The target was DNA damage-inducible protein I.

Target sequence (residues written without a prefix): MRIELVISRTKQLPEGAVPALEKELITRLQNQYENCNLTIRRGSQDDLSIVGAADGDKKRIQSILQETWESADDWFYAY

Starting antibody Fv (heavy chain H: and light chain L:, each numbered sequentially): VH: QVQLVQSGAEVKKPGASVKVSCKAFGYNSRPLTIHWVRQAPGQGLEWVGWINAIFGVANYAQKFQGRVTMTRDTSISTAYMELSRLRSDDTAVYYCARFRYSLKALDIWGQGTMVTVSS VL: DIQMTQSPSSVSASVGDRVTIACRASESISNNLNWYQQRPGKAPQLLIYAASNLQSGVPSRFSGSGSGTDFTLTINSLQPEDFATYYCQQKYDSPLTFGGGTKLEIK

Co-folded model of the target and the binder:
Amino acid sequence: MRIELVISRTKQLPEGAVPALEKELITRLQNQYENCNLTIRRGSQDDLSIVGAADGDKKRIQSILQETWESADDWFYAY
Amino acid sequence: QVQLVQSGAEVKKPGASVKVSCKAFGYNSRPLTIHWVRQAPGQGLEWVGWINAIFGVANYAQKFQGRVTMTRDTSISTAYMELSRLRSDDTAVYYCARFRYSLKALDIWGQGTMVTVSS
Amino acid sequence: DIQMTQSPSSVSASVGDRVTIACRASESISNNLNWYQQRPGKAPQLLIYAASNLQSGVPSRFSGSGSGTDFTLTINSLQPEDFATYYCQQKYDSPLTFGGGTKLEIK
Repeated sequence: MRIELVISRTKQLPEGAVPALEKELITRLQNQYENCNLTIRRGSQDDLSIVGAADGDKKRIQSILQETWESADDWFYAY
Repeated sequence: QVQLVQSGAEVKKPGASVKVSCKAFGYNSRPLTIHWVRQAPGQGLEWVGWINAIFGVANYAQKFQGRVTMTRDTSISTAYMELSRLRSDDTAVYYCARFRYSLKALDIWGQGTMVTVSS
Repeated sequence: DIQMTQSPSSVSASVGDRVTIACRASESISNNLNWYQQRPGKAPQLLIYAASNLQSGVPSRFSGSGSGTDFTLTINSLQPEDFATYYCQQKYDSPLTFGGGTKLEIK
């Protein structure tokens, strides 16, 4: 299973945000899926690509991503 | 203790936009995940969406897609909800509420902002 | 979307009474159910999270139970300040959805 998350370059992010998100998100994904590879990059538009997943898994992965964003004040600290 | 203070009541005509603010006080400088919930007069609670103040990432209920924009200004600990192309059934009290992930619940609520849309 | 159905829509009770409010989810939500109290003219306040856990500062006369699709809020020995509207809310799947509310009135 391969997951690529693209975050728009127009979205201003705190320093260290992408590495911190990558660390937290891969941890949560690997709790559910053994052979999961995550790539996070900046690009022209927001995008999520999931390859090698069943339909039910795609919804679950999207939920994990949303929960990770929603809980950022529990795992990421910024000024 | 953390407190959420919202901007004052608004009266708008159909087709206008409104921008409601939600300022956090307490626990200095810590960014919050803010949910927005509205309540039409005499009605129940309806979820509008959330924004994470750290990343500026927002998620909206499908009903509001294309009409709502949630933003934040971390320098003043303030979240915003802007609703455009207002219509009379958007008349409601709009609440902001802090999401606490450890509880998976909205544990602190703002006082609410009445938005009245009348022709 | 997960629909949340509360019953009754209103209940009339006296101080000292025991009241039970039901909430049903249209699909299993495990224990991902919260209860809120809204006094007239005020914002909602969290009472119970994860079906049965009392939020800090909530009196012990409040209790929650249930799992899956059927949930119950119980208020033992009603006090004057308990006359309010009560909402259940699921945090299992997006969008977040609330029950229609149960108004608790003084008899």

All structures and all gains or losses described here were computed, not measured.

## Mutant 1: H:Y101W

H:Y101, in CDR-H3, lay against the target's helical residues S71 and D74. Its replacement by tryptophan was predicted to strengthen binding and was carried forward. H:W101 kept both contacts, reached E67 and E70, and made a backbone hydrogen bond to D73. The larger ring probably covered more of the helical surface.

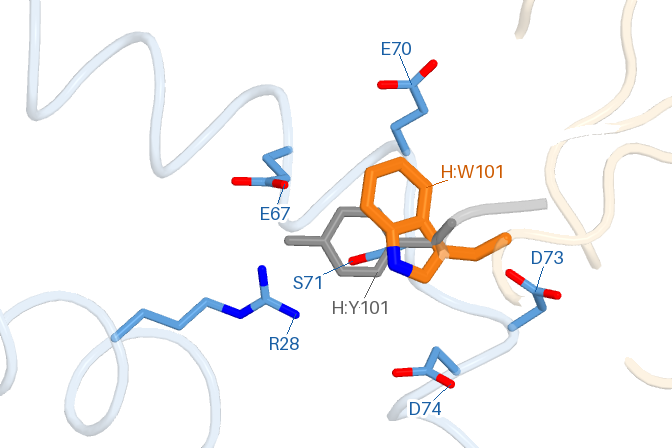
H:Y101W beside E67, E70, S71, D73 and D74, with the old side chain gray, the new one orange and target residues blue. Dashes in these pictures mark polar contacts in a single prediction; the text counts only contacts that most of the models share.

## Mutant 2: H:L32V, H:V57S, H:F99Y

H:L32 touched D73, H:V57 touched W69, and H:F99 only grazed E70 and D73. The triple mutant ranked lower than the best design so far. All three new residues met the target, but H:F55 lost I7 and H:W101 lost E67 and E70. Disturbed aromatic packing may have been the cost, although no single mutation could be blamed.

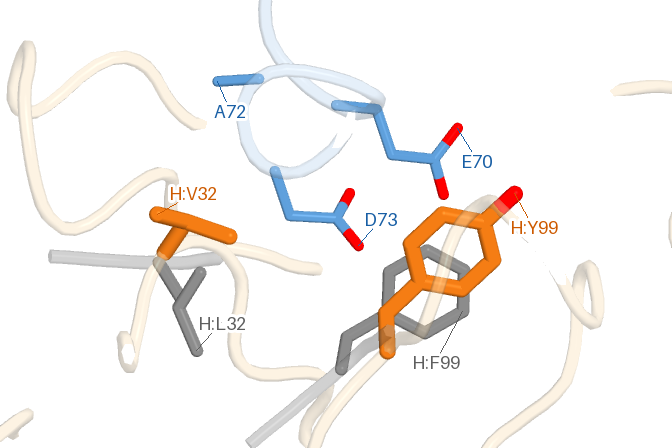
H:L32V and H:F99Y near E70, A72 and D73.

## Mutant 3: H:W50N

The ring of H:W50, in CDR-H2, rested on W69 and E70. With asparagine there, the design ranked far worse. H:N50 made no lasting contact, the binder shifted, and H:T33 lost its hydrogen bond to the E70 backbone. The broad ring had apparently helped to set the binding orientation.

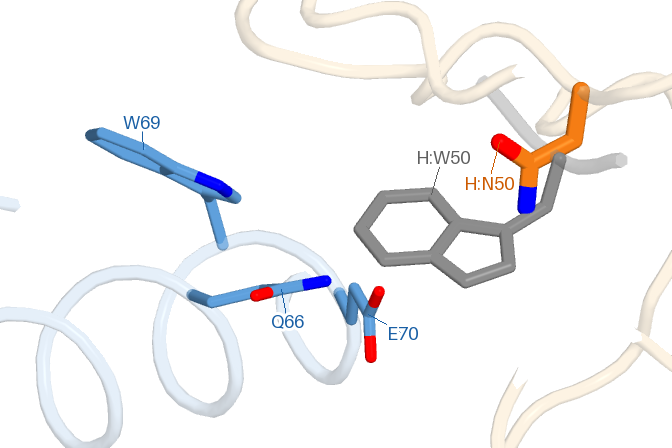
H:W50N with Q66, W69 and E70.

## Mutant 4: H:F55Y

H:F55, in CDR-H2, sat among the hydrophobic residues I7, A17, L21, W69 and W75, with a backbone hydrogen bond to K11. Adding a hydroxyl was computed to be favorable, and the mutation was kept. H:Y55 gave up I7 and K11 but touched F76 and hydrogen-bonded to the A17 backbone. Tyrosine likely suited the site by adding a polar anchor while preserving aromatic packing.

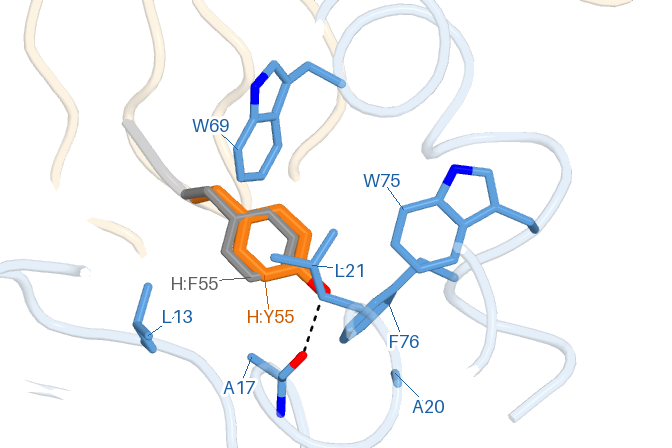
H:F55Y among A17, L21, W69, W75 and F76.

## Mutant 5: H:I54M

The neighboring H:I54 leaned on P14 and F76. Methionine was predicted to weaken binding. It touched the same pair, and although new contacts appeared elsewhere, H:W101 lost E70. A flexible chain may have fitted less well than compact, branched isoleucine.

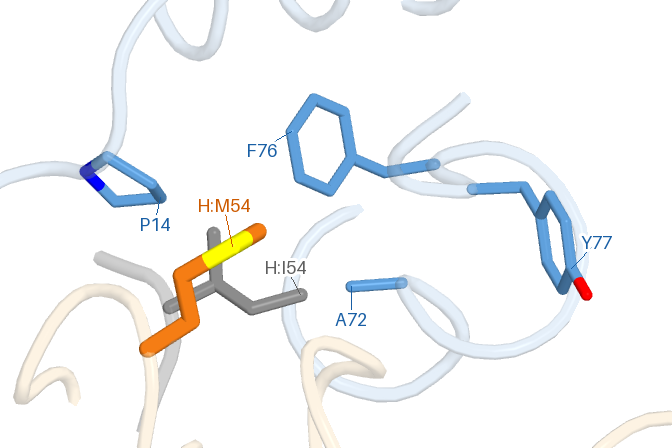
H:I54M beside P14 and F76.

## Mutant 6: H:W50Y

A smaller aromatic ring replaced H:W50, which had covered W69 and E70. This mutant ranked worse. H:Y50 kept E70 and hydrogen-bonded to Q66 but lost W69, while the H:T33 hydrogen bond and the H:F99 contact with E70 disappeared. Tyrosine cost less than asparagine had, suggesting that ring area mattered here.

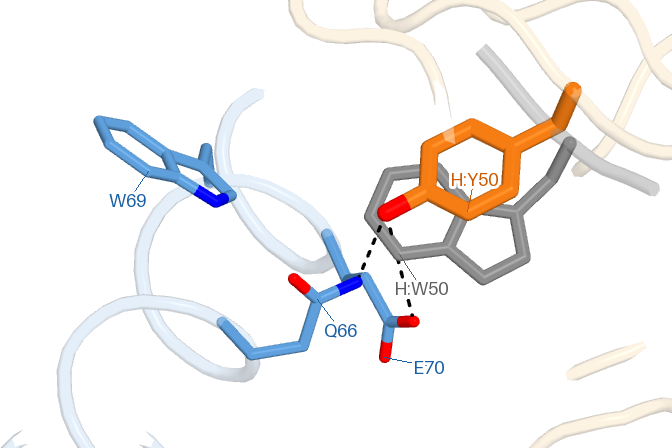
H:W50Y with Q66, W69 and E70.

## Mutant 7: H:N52M, H:W101Y, L:K91R

H:N52 hydrogen-bonded to the W69 backbone, H:W101 spanned the surface from E67 to D74, and L:K91 formed a salt bridge with E70. Changing all three was computed to be highly unfavorable, and no reliable binding geometry emerged. Removing the amide and reversing the earlier tryptophan gain were plausible causes, but the three effects could not be separated.

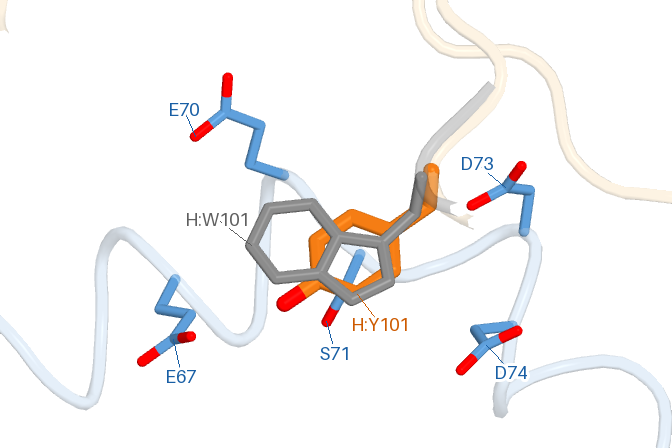
H:W101Y superimposed on the earlier design's pose, near E67, E70, S71 and D74.

## Mutant 8: H:V57R

H:V57, in CDR-H2, made a nonpolar contact with W69. The arginine mutant ranked far lower and could not be placed on the target with confidence. A long, charged side chain was probably hard to accommodate where valine had sat.

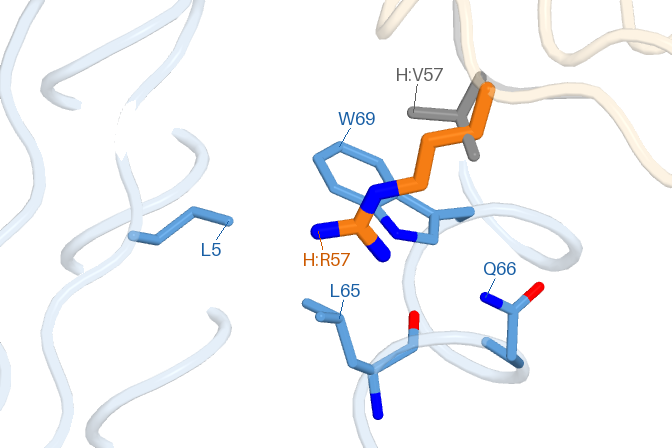
H:V57R overlaid on the earlier design's pose, beside L65, Q66 and W69.

## Mutant 9: H:T33S, H:I54Q, H:F99L

H:T33 hydrogen-bonded to the E70 backbone, H:I54 touched P14 and F76, and H:F99 lay against E70. Together the mutations were predicted to weaken binding greatly. The modelled complex was too uncertain for contacts to be assigned. Polar glutamine on a hydrophobic patch was one possible cause, though it was not tested alone.

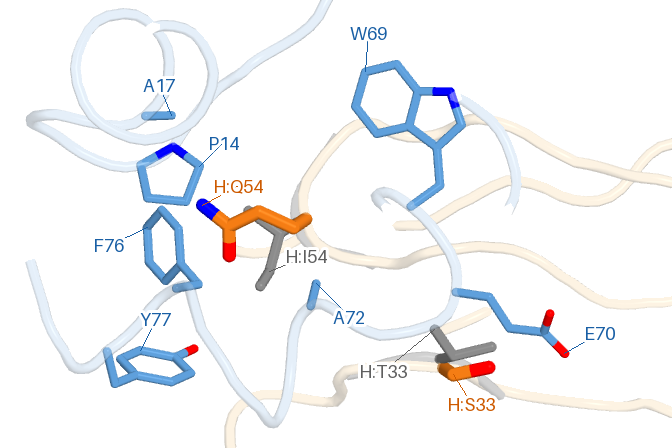
H:I54Q and H:T33S placed on the earlier design's pose, with P14, E70 and F76.

## Mutant 10: H:G56T

H:G56, in CDR-H2, used its backbone to hydrogen-bond to K11 in a target loop. Threonine ranked far worse. It kept that bond and added contact with K11, while framework residue H:R72 lost its bond to the Q12 backbone. The contacts did not readily explain so large a penalty; the binder loop may have needed glycine's conformational freedom.

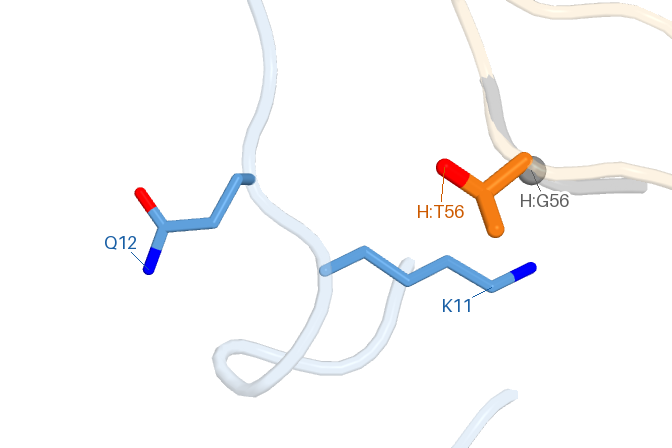
H:G56T next to K11 and Q12.

## Mutant 11: H:I54W

Tryptophan took the place of H:I54 against P14 and F76. The change was computed to be strongly unfavorable. H:W54 retained both partners, but H:Y55 lost L21 and its hydrogen bond to A17, and H:W101 lost E70. The bulky ring seemed to unseat its neighbor, which would explain a greater penalty than with methionine.

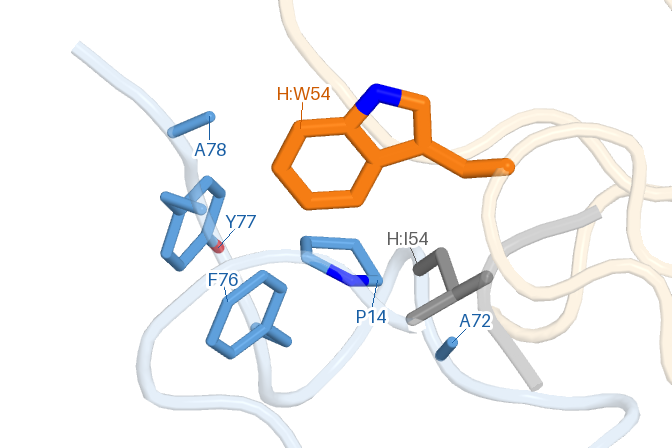
H:I54W near P14, A72, F76 and Y77.

## Mutant 12: H:Y55P

H:Y55 was bonded to the A17 backbone and surrounded by L21, W69, W75 and F76. Proline ranked far lower, leaving no dependable model of the complex. It offered neither the aromatic ring nor the hydroxyl, and may also have distorted the loop.

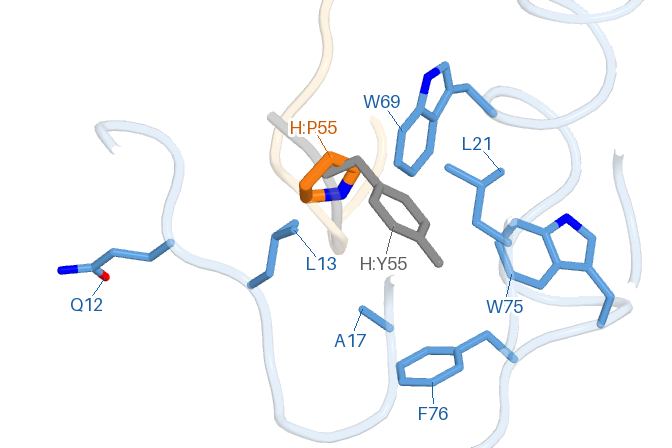
H:Y55P superimposed on the earlier design's pose, among A17, L21, W69, W75 and F76.

## Mutant 13: H:T33V

H:T33, in CDR-H1, hydrogen-bonded to the E70 backbone. Valine, with a methyl in place of the hydroxyl, was predicted to strengthen binding greatly, and this mutant became the best design so far. H:V33 rested against E70 without the bond, and H:L32 gained contacts with A72 and F76. Close nonpolar packing was probably worth more than a hydrogen bond that required stripping water from a hydroxyl.

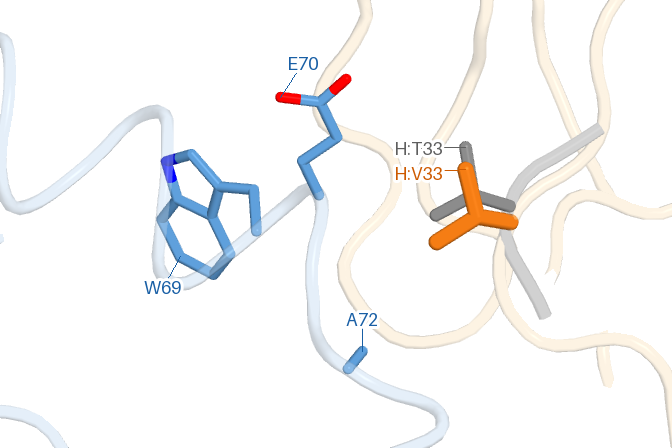
H:T33V beside W69, E70 and A72.

## Mutant 14: H:Y55F, H:R100Y, H:W101N

H:Y55 was anchored to the A17 backbone, H:R100 formed a salt bridge with D73, and H:W101 covered E67, E70, S71 and D74. The combination ranked worse. H:F55 lacked the A17 bond, H:Y100 touched D73 without pairing charges, and H:N101 gained a hydrogen bond to D74 but lost E67 and E70. Any of these losses could have contributed.

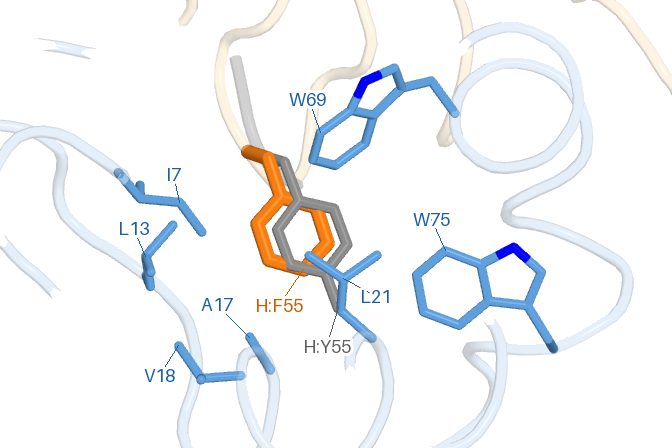
H:Y55F among I7, L13, A17, L21, W69 and W75.

## Mutant 15: H:P31V, H:L32A, H:S102R

H:L32 touched A72, D73 and F76, whereas H:P31 and H:S102 had no persistent partner on the target. This mutant ranked higher, and all three mutations were kept. H:V31 made a backbone hydrogen bond to Y77, H:A32 retained A72 and D73, and H:R102 found no stable contact. H:R30 also regained contact with Y77 and a bond to the D73 backbone. CDR-H1 may have settled more comfortably, but the individual contributions were unresolved.

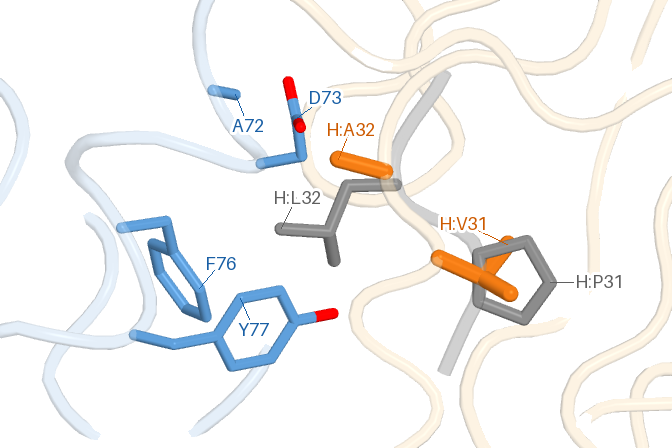
H:L32A and H:P31V with A72, D73, F76 and Y77.

## The resulting design

Mutant 15 was the best overall and ranked far better than the start, with a confidently predicted interface. It carried H:P31V, H:L32A, H:T33V, H:F55Y, H:Y101W and H:S102R.

Final sequence: VH: QVQLVQSGAEVKKPGASVKVSCKAFGYNSRVAVIHWVRQAPGQGLEWVGWINAIYGVANYAQKFQGRVTMTRDTSISTAYMELSRLRSDDTAVYYCARFRWRLKALDIWGQGTMVTVSS VL: DIQMTQSPSSVSASVGDRVTIACRASESISNNLNWYQQRPGKAPQLLIYAASNLQSGVPSRFSGSGSGTDFTLTINSLQPEDFATYYCQQKYDSPLTFGGGTKLEIK

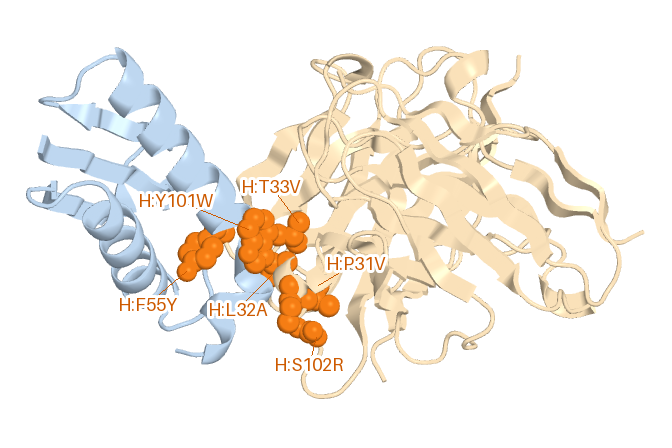
The final complex, with the target pale blue, the binder pale orange and side chains that differ from the start as orange spheres.

## What the predictions favored

The predictions favored three aromatic anchors: tyrosine at H:55, among hydrophobic residues and bonded to the A17 backbone, and tryptophans at H:50 and H:101, spread over the helical surface around E70. Between them, compact nonpolar residues did best, with valine at H:33 and H:57 and isoleucine at H:54, while glycine was preferred at H:56. The best design also retained the H:N52 hydrogen bond and the salt bridges from H:R100 to D73 and L:K91 to E70, although none was tested alone.

The predictions disfavored smaller side chains at the aromatic anchors, proline at H:55, longer or bulkier residues at H:54, threonine at H:33 or H:56, and arginine at H:57.